User: What is the target, and where does the binder sit on it?

Model: The target is a Fido domain-containing protein from the PVC group of bacteria. The site spans the faces of several helices and an adjoining loop rich in acidic residues.

User: Here is the target sequence: MEQPAFLTWELMVVLHRISLEEWGGIDGVRDRAGLESALGSAENVFFYGGGDLHEIAAAYAFHLAESQGFLDGNKRTAIACATTFLEFNGCIDHAEDLVLYDAMIAIARQEMDKAGLAAVLRAQFPRR

And here is the starting nanobody: QVQLVESGGGLVQPGGSLRLSCVASGFPIRLYSTNWFRQAPGKEREFVAGVHGILDKTYYADSVKGRFTVSRDDAKNTVYLQMNSLKPEDTGVYYCKRRDPFGFRNLWGQGTQVTVSS

Modelled complex:
Amino acid sequence: MEQPAFLTWELMVVLHRISLEEWGGIDGVRDRAGLESALGSAENVFFYGGGDLHEIAAAYAFHLAESQGFLDGNKRTAIACATTFLEFNGCIDHAEDLVLYDAMIAIARQEMDKAGLAAVLRAQFPRR
Amino acid sequence: QVQLVESGGGLVQPGGSLRLSCVASGFPIRLYSTNWFRQAPGKEREFVAGVHGILDKTYYADSVKGRFTVSRDDAKNTVYLQMNSLKPEDTGVYYCKRRDPFGFRNLWGQGTQVTVSS
């Protein structure tokens, strides 16, 4: 698989700002190093894990949500990053209402792991 | 209140052209992905073409690549679908869709009918 186009810090911040505009919350970064580590962890799924687009996307969502690196909107920003990454890399948005929301809740409740999230993303954002 | 309204559909002969408009209200299209889907009678809704608002990147289903072009006008808050070289299999109701930025809920328009027939 060719190297995917990875998210940048700047794009993540834009997605975070949109999350606050739509759903409210306090703007701010609590832990910049944690956010940078989360972005790097997703890239490492490709470079060291041999992961596909959906596994990389699941790592974005999982690690960004767990980082708690923003004051608010961590879960919202995490899934927005994952789905934006998939669309940017040629996956088609077939997401159904609430499927991704329920998945992120399941992650937060430790009822789903990264592999489970990857499977959800694969069903909702099929490769073109 | 947020909404999407499609227009520009109609009856056209094979080989003809149509331009569809998707006018957004209540949010700026430049910050969102806007995708066109279509549904023929008795078939599932299928992806046609889209544009990623922030990245300004367009993408197309293989069946329409080279014939359809997505564009947008941020000042008019409108996404366009230019459909050229239309075929009978392009017949269907065309919807525009904004994905919730967080993937939780989609916003769909009401749809506009496109009929390609002799």

How should I read the results?

Model: Every structure and binding effect described here is computed, not measured. Numbering runs sequentially along each chain, with no antibody scheme. Changes are always in the nanobody, and each variant is compared with the parent sequence, the best design up to that point.

User: Do Arg99Asp, Asp100Glu and Phe102Met, all in CDR3, improve binding to the target?

Model: No, predicted binding is far worse. In the parent, Arg99 forms salt bridges with the target's Glu87 and Asp93, Phe102 lies against its helices, and Asp100 has no lasting contact. The variant cannot be placed reliably. Aspartate may be repelled by those acids, but the changes cannot be judged separately.

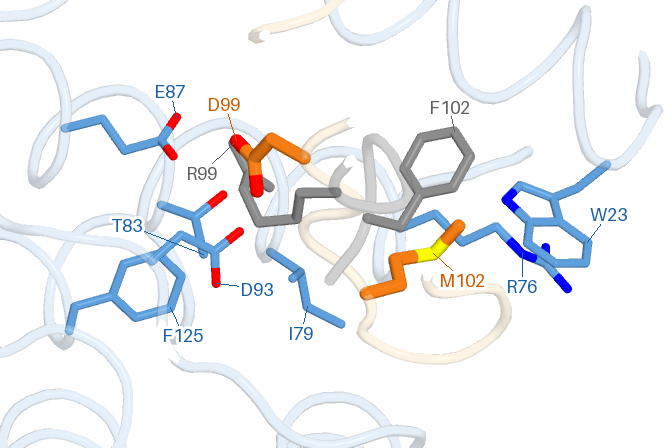
Arg99Asp and Phe102Met near Trp23, Arg76, Glu87 and Asp93, with old side chains gray, new ones orange and target residues blue. Dashes in these pictures mark polar contacts in a single prediction; a bond that most other predictions lack is treated as absent in the text.

User: Does the nanobody bind better with Arg99Trp?

Model: Yes, it is predicted to bind far better. Arginine's salt bridges and its hydrogen bond to the target's Thr83 go, and tryptophan packs against the target's Asp93, Ala95, Leu100 and Phe125. Covering this largely nonpolar patch seems worth more than pairing charges. The nanobody's Asn35 also gains a hydrogen bond to Asp93. This variant becomes the parent sequence.

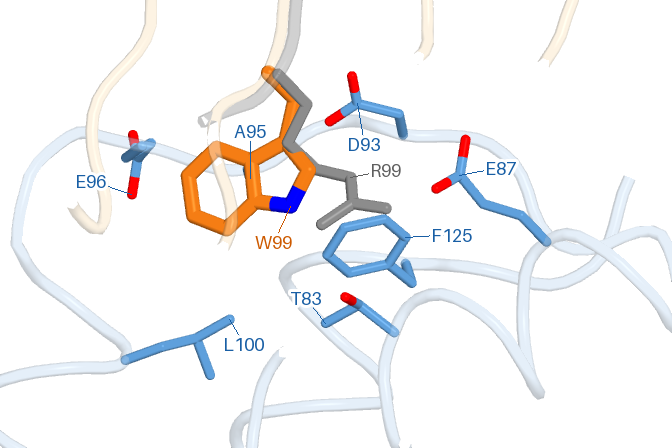
Arg99Trp among the target's Glu87, Asp93, Ala95, Leu100 and Phe125.

User: Does Phe102Ile weaken or strengthen binding?

Model: It greatly weakens predicted binding. Phenylalanine touches the target's Leu15, Ile18, Ser19 and Ala80. Isoleucine keeps Ser19 and a backbone hydrogen bond to the target's Arg76, and leans on Trp23 and Arg76, but loses the other three. The shorter, branched side chain probably cannot fill the space between the helices.

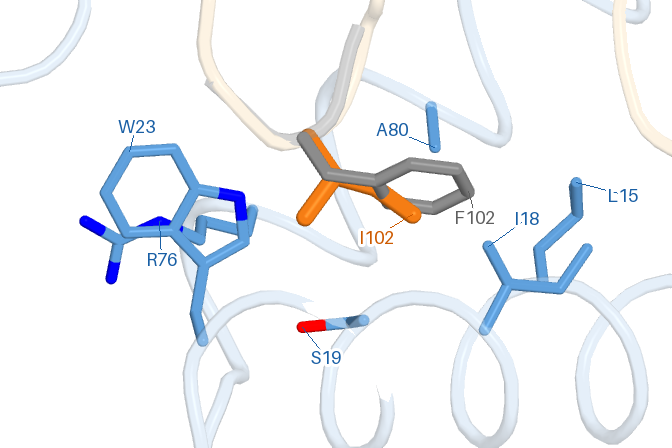
Phe102Ile beside the target's Leu15, Ile18, Ser19, Trp23, Arg76 and Ala80.

User: Do Trp99Ser, Phe102Ile and Gly103Ser together bring a gain in affinity?

Model: No, predicted affinity drops sharply, and no dependable complex emerges. Two aromatic side chains that pack against the target are removed at once, which plausibly explains it. Gly103 only grazes the target, and the effect of replacing it cannot be separated out.

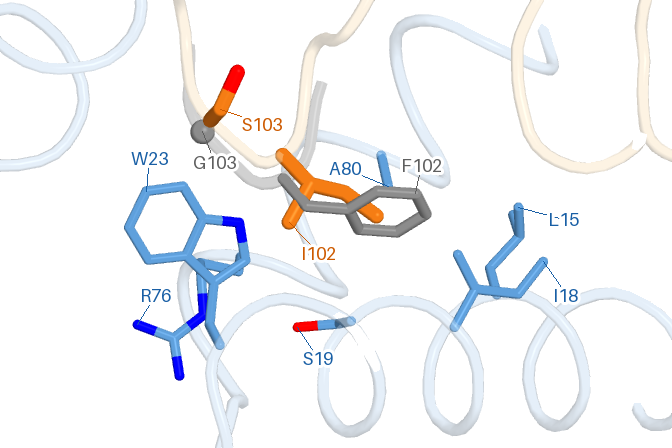
Phe102Ile and Gly103Ser near the target's Ile18, Trp23, Arg76 and Ala80.

User: Does Ile29Ser, in CDR1, improve binding?

Model: No, it makes predicted binding much worse. Neither residue contacts the target consistently, so direct contacts do not explain this. The nanobody's Ile54, Leu55 and Tyr59 lose packing against the target's Ile18, Thr84 and Glu87, respectively, so isoleucine may support the binding loops from within.

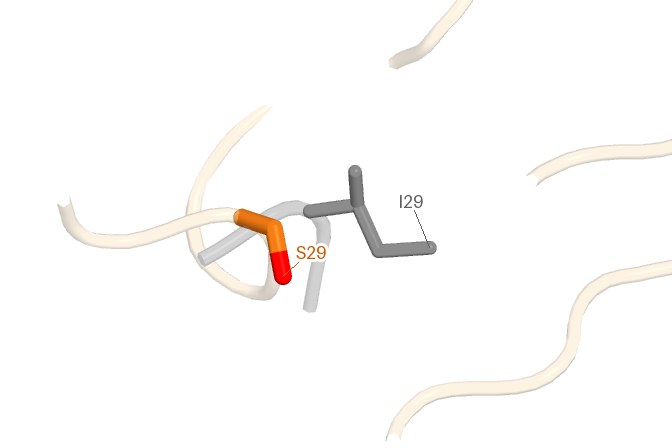
Ile29Ser, with the old binder laid onto the new pose and no target residue close enough to draw.

User: Does the nanobody bind better with Lys57Arg in CDR2, plus Trp99Ser and Gly103Ser?

Model: No, the prediction is far worse. Arg57 still touches the target's Phe88 but lacks lysine's hydrogen bond to its backbone. Ser103 meets the target's Trp23. Ser99 hydrogen-bonds to the target's Asp93 but gives up Ala95, Leu100 and Phe125. That lost packing is a likely cause, though this variant does not isolate it.

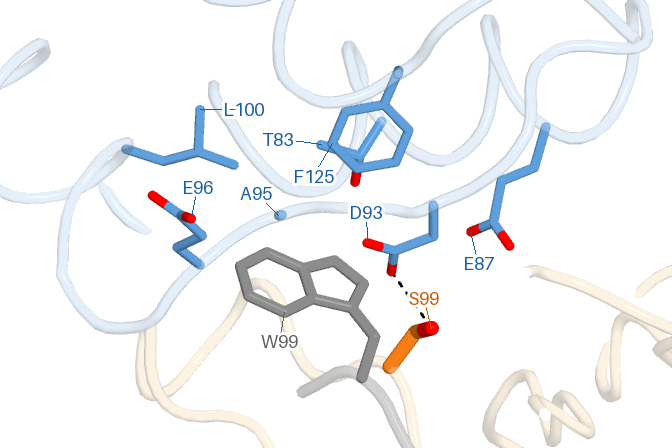
Trp99Ser near the target's Asp93, Ala95, Leu100 and Phe125.

User: Do His52Ser, Phe102Ile and Arg105Lys weaken or strengthen binding?

Model: They weaken it greatly in the prediction, leaving the nanobody's position uncertain. In the parent, His52 of CDR2 rests on the target's Glu87, and Arg105 of CDR3 on its Asp97 and Leu98. Phe102Ile is already costly alone, so this says little about the other two.

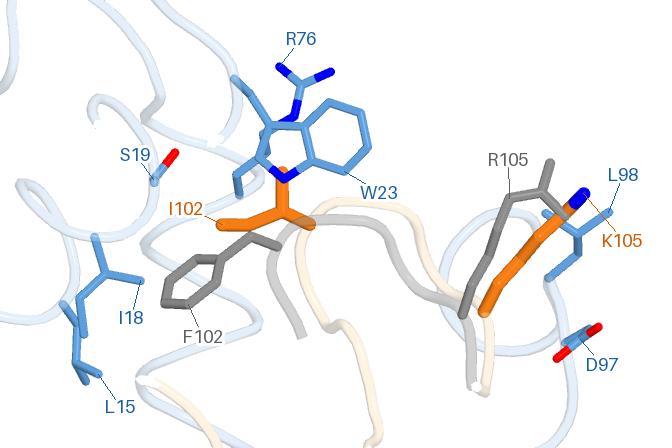
Phe102Ile and Arg105Lys near the target's Ile18, Trp23, Asp97 and Leu98.

User: Is Trp99Ser alone a gain-of-affinity substitution?

Model: No, computed affinity falls steeply. Serine again hydrogen-bonds to the target's Asp93 and leaves Ala95, Leu100 and Phe125 untouched. The nanobody's Phe102 also loses its contacts with the target's Leu15 and Arg76. A small polar group apparently cannot replace the broad ring, and this change suffices for a large loss.

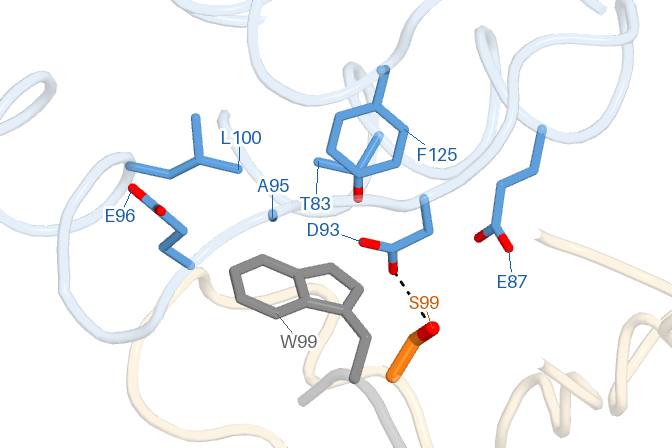
Trp99Ser with the target's Thr83, Asp93, Ala95, Leu100 and Phe125.

User: Does Gly103Phe improve binding?

Model: No, it is predicted to be roughly neutral. The new ring packs on the target's Trp23, which glycine only brushes, but the neighboring Phe102 loses its backbone hydrogen bond to the target's Arg76. Gains and losses may cancel. There seems to be room for bulk, but the parent keeps glycine.

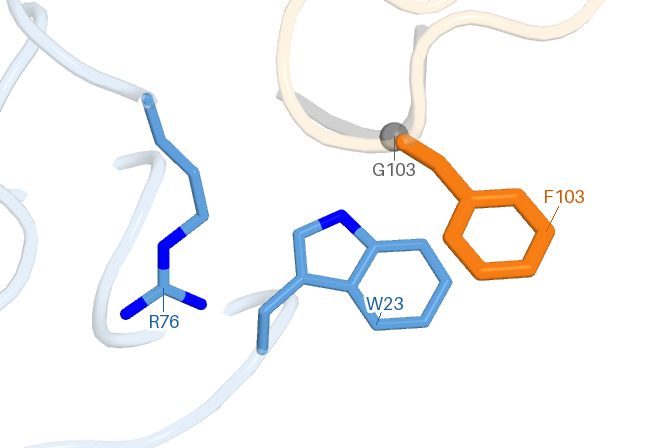
Gly103Phe beside the target's Trp23 and Arg76.

User: Does the nanobody bind better with Ser33Trp and Asn35Tyr in CDR1, plus Tyr59Leu in CDR2?

Model: No, modelled binding is much worse. Trp33 keeps serine's hydrogen bond to the target's Glu87 and adds packing on Glu87 and Phe88. Tyr35 hydrogen-bonds to Glu87, whereas asparagine bonds to the target's Asp93. Leu59 hardly reaches Glu87, losing tyrosine's bond to its backbone. The two new rings may crowd this area, but no single change can be blamed.

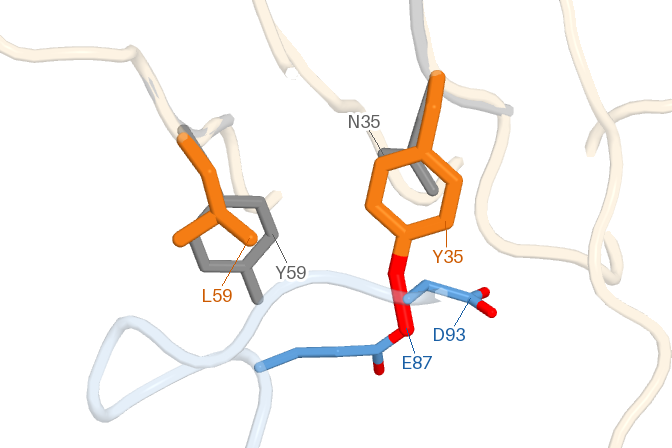
Tyr59Leu and Asn35Tyr near the target's Glu87 and Asp93, with the old binder laid onto the new pose.

User: Does Pro101Gly, in CDR3, weaken or strengthen binding?

Model: It is expected to weaken binding substantially. Proline packs on the target's Ala80, while glycine makes a backbone hydrogen bond there. The nanobody's Phe102 and Phe104 lose contact with the target's Leu15 and Ile79, respectively, and both now touch its Trp23. Proline's rigidity probably keeps these rings in place.

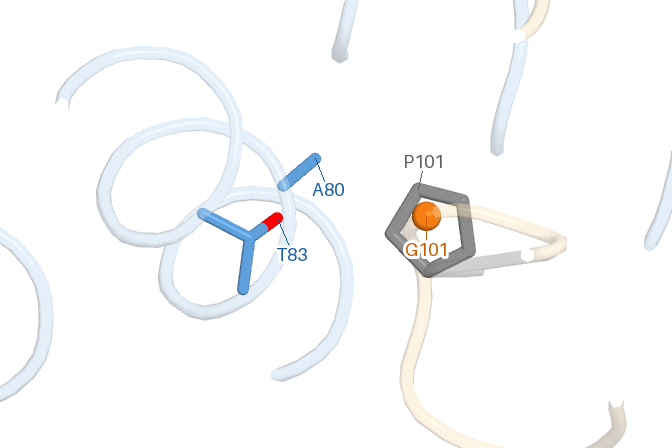
Pro101Gly beside the target's Ala80 and Thr83.

User: Is Asn35Arg a gain-of-affinity substitution?

Model: No, predicted affinity is far lower. Asparagine hydrogen-bonds to the target's Asp93, and with arginine there is no trustworthy pose to inspect. A positive charge might seem suited to the nearby acids, but the long side chain may simply not fit.

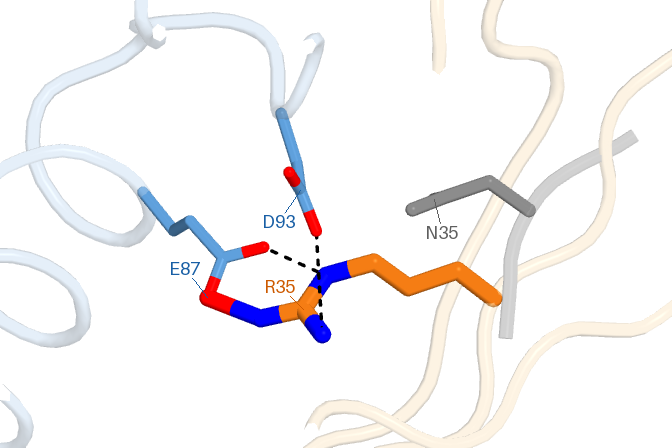
Asn35Arg near the target's Glu87 and Asp93.

User: Do Leu31Phe in CDR1, with Lys97Tyr and Phe104Ile in CDR3, improve binding?

Model: No, they make predicted binding far worse. Phe31 touches the target's Ile18, as leucine does. Tyr97 replaces a salt bridge to the target's Asp93 with hydrogen bonds. Phe104 packs against the target's Arg76, Ile79, Leu98, Leu100 and Tyr101 and pairs backbones with Leu98, whereas isoleucine retains none of this and meets Trp23. Losing that ring looks costly, though its share is unresolved.

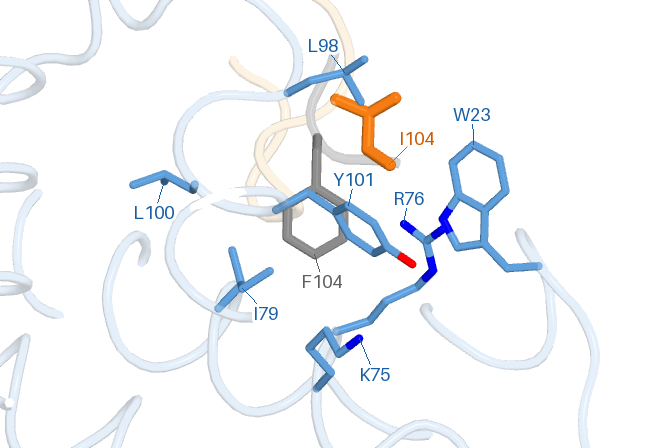
Phe104Ile among the target's Trp23, Arg76, Ile79, Leu98, Leu100 and Tyr101.

User: Does the nanobody bind better with Ser33Thr and Gly103Ser, plus Asn106Thr in CDR3?

Model: Yes, it is predicted to bind better. Thr33 keeps the hydrogen bond to the target's Glu87 and adds packing against it. Ser103 rests on the target's Trp23. Thr106, like asparagine, hydrogen-bonds to the target's Ala95 and Asp97, and now also packs on Asp97. These small changes may tighten the fit, though none can be credited alone. All three enter the parent sequence.

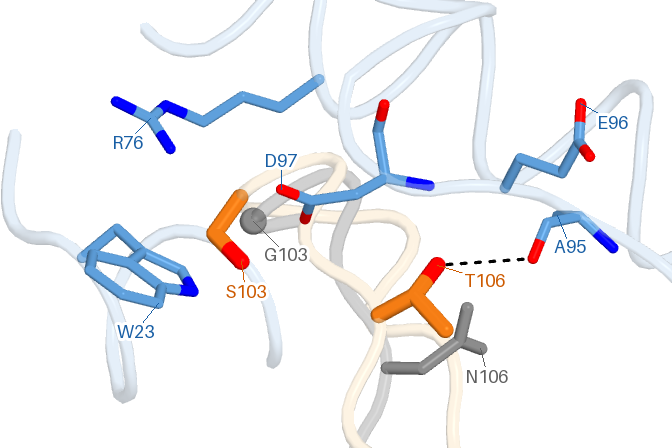
Asn106Thr and Gly103Ser near the target's Trp23, Ala95 and Asp97.

User: Does Tyr59Ile weaken or strengthen binding?

Model: Neither; predicted binding holds about steady. Tyrosine hydrogen-bonds to the backbone of the target's Glu87 and packs on Glu87 and Ile92. Isoleucine keeps Ile92 and trades Glu87 for the target's Gly90 and Arg128, suggesting that other packing can compensate for the bond. The parent retains tyrosine.

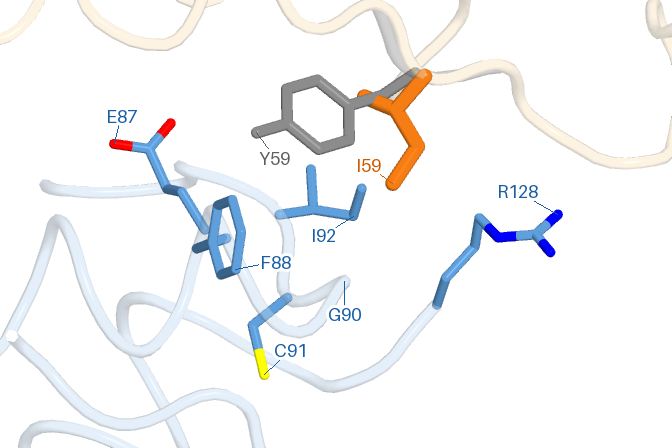
Tyr59Ile near the target's Glu87, Gly90, Ile92 and Arg128.

User: Do Thr33His, Tyr59His and Lys97Glu together bring a gain in affinity?

Model: No, predicted affinity falls greatly, with no reliable binding pose. In the parent, Thr33 and Tyr59 engage the target's Glu87, and Lys97 forms a salt bridge with its Asp93. Glutamate at 97 would probably repel that aspartate, although the histidines may contribute too.

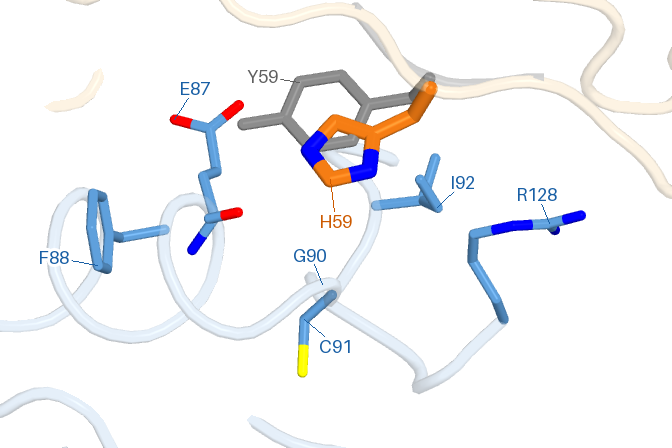
Tyr59His near the target's Glu87, Ile92 and Arg128, with the variant laid onto the earlier design's pose.

User: Which design comes out best overall?

Model: The one carrying Ser33Thr, Arg99Trp, Gly103Ser and Asn106Thr. It is predicted to bind far better than the start, with a confidently modelled interface.

Its sequence is: QVQLVESGGGLVQPGGSLRLSCVASGFPIRLYTTNWFRQAPGKEREFVAGVHGILDKTYYADSVKGRFTVSRDDAKNTVYLQMNSLKPEDTGVYYCKRWDPFSFRTLWGQGTQVTVSS

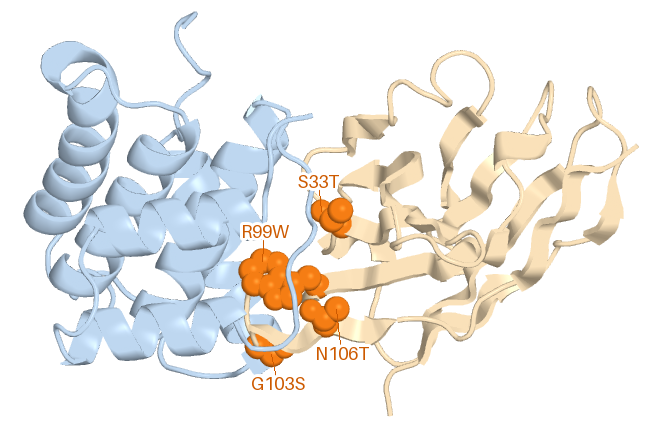
The final complex, with the target pale blue, the binder pale orange and side chains that differ from the start as orange spheres.

User: What does this target want from a binder?

Model: The predictions favor large aromatic side chains in CDR3. The clearest cases are Trp99, over the target's Ala95, Leu100 and Phe125, and Phe102, against its Leu15, Ile18 and Ala80. Phe104, on the target's Ile79, Leu98 and Tyr101, probably matters too, though it is only changed in combination. Rigid Pro101 and nonpolar Ile29 appear to provide support.

Around that core, the favored design meets the target's acids with polar groups: Thr33 at Glu87, Asn35 and positively charged Lys97 at Asp93, and Thr106 at Asp97. Nanobody positions 59 and 103 allow some variety, tolerating isoleucine and phenylalanine, respectively.

The predictions argue against shrinking the aromatics at 99 and 102, loosening the loop at 101, or putting serine at 29 or arginine at 35. More tentatively, they also disfavor adding negative charge opposite the target's Glu87 and Asp93.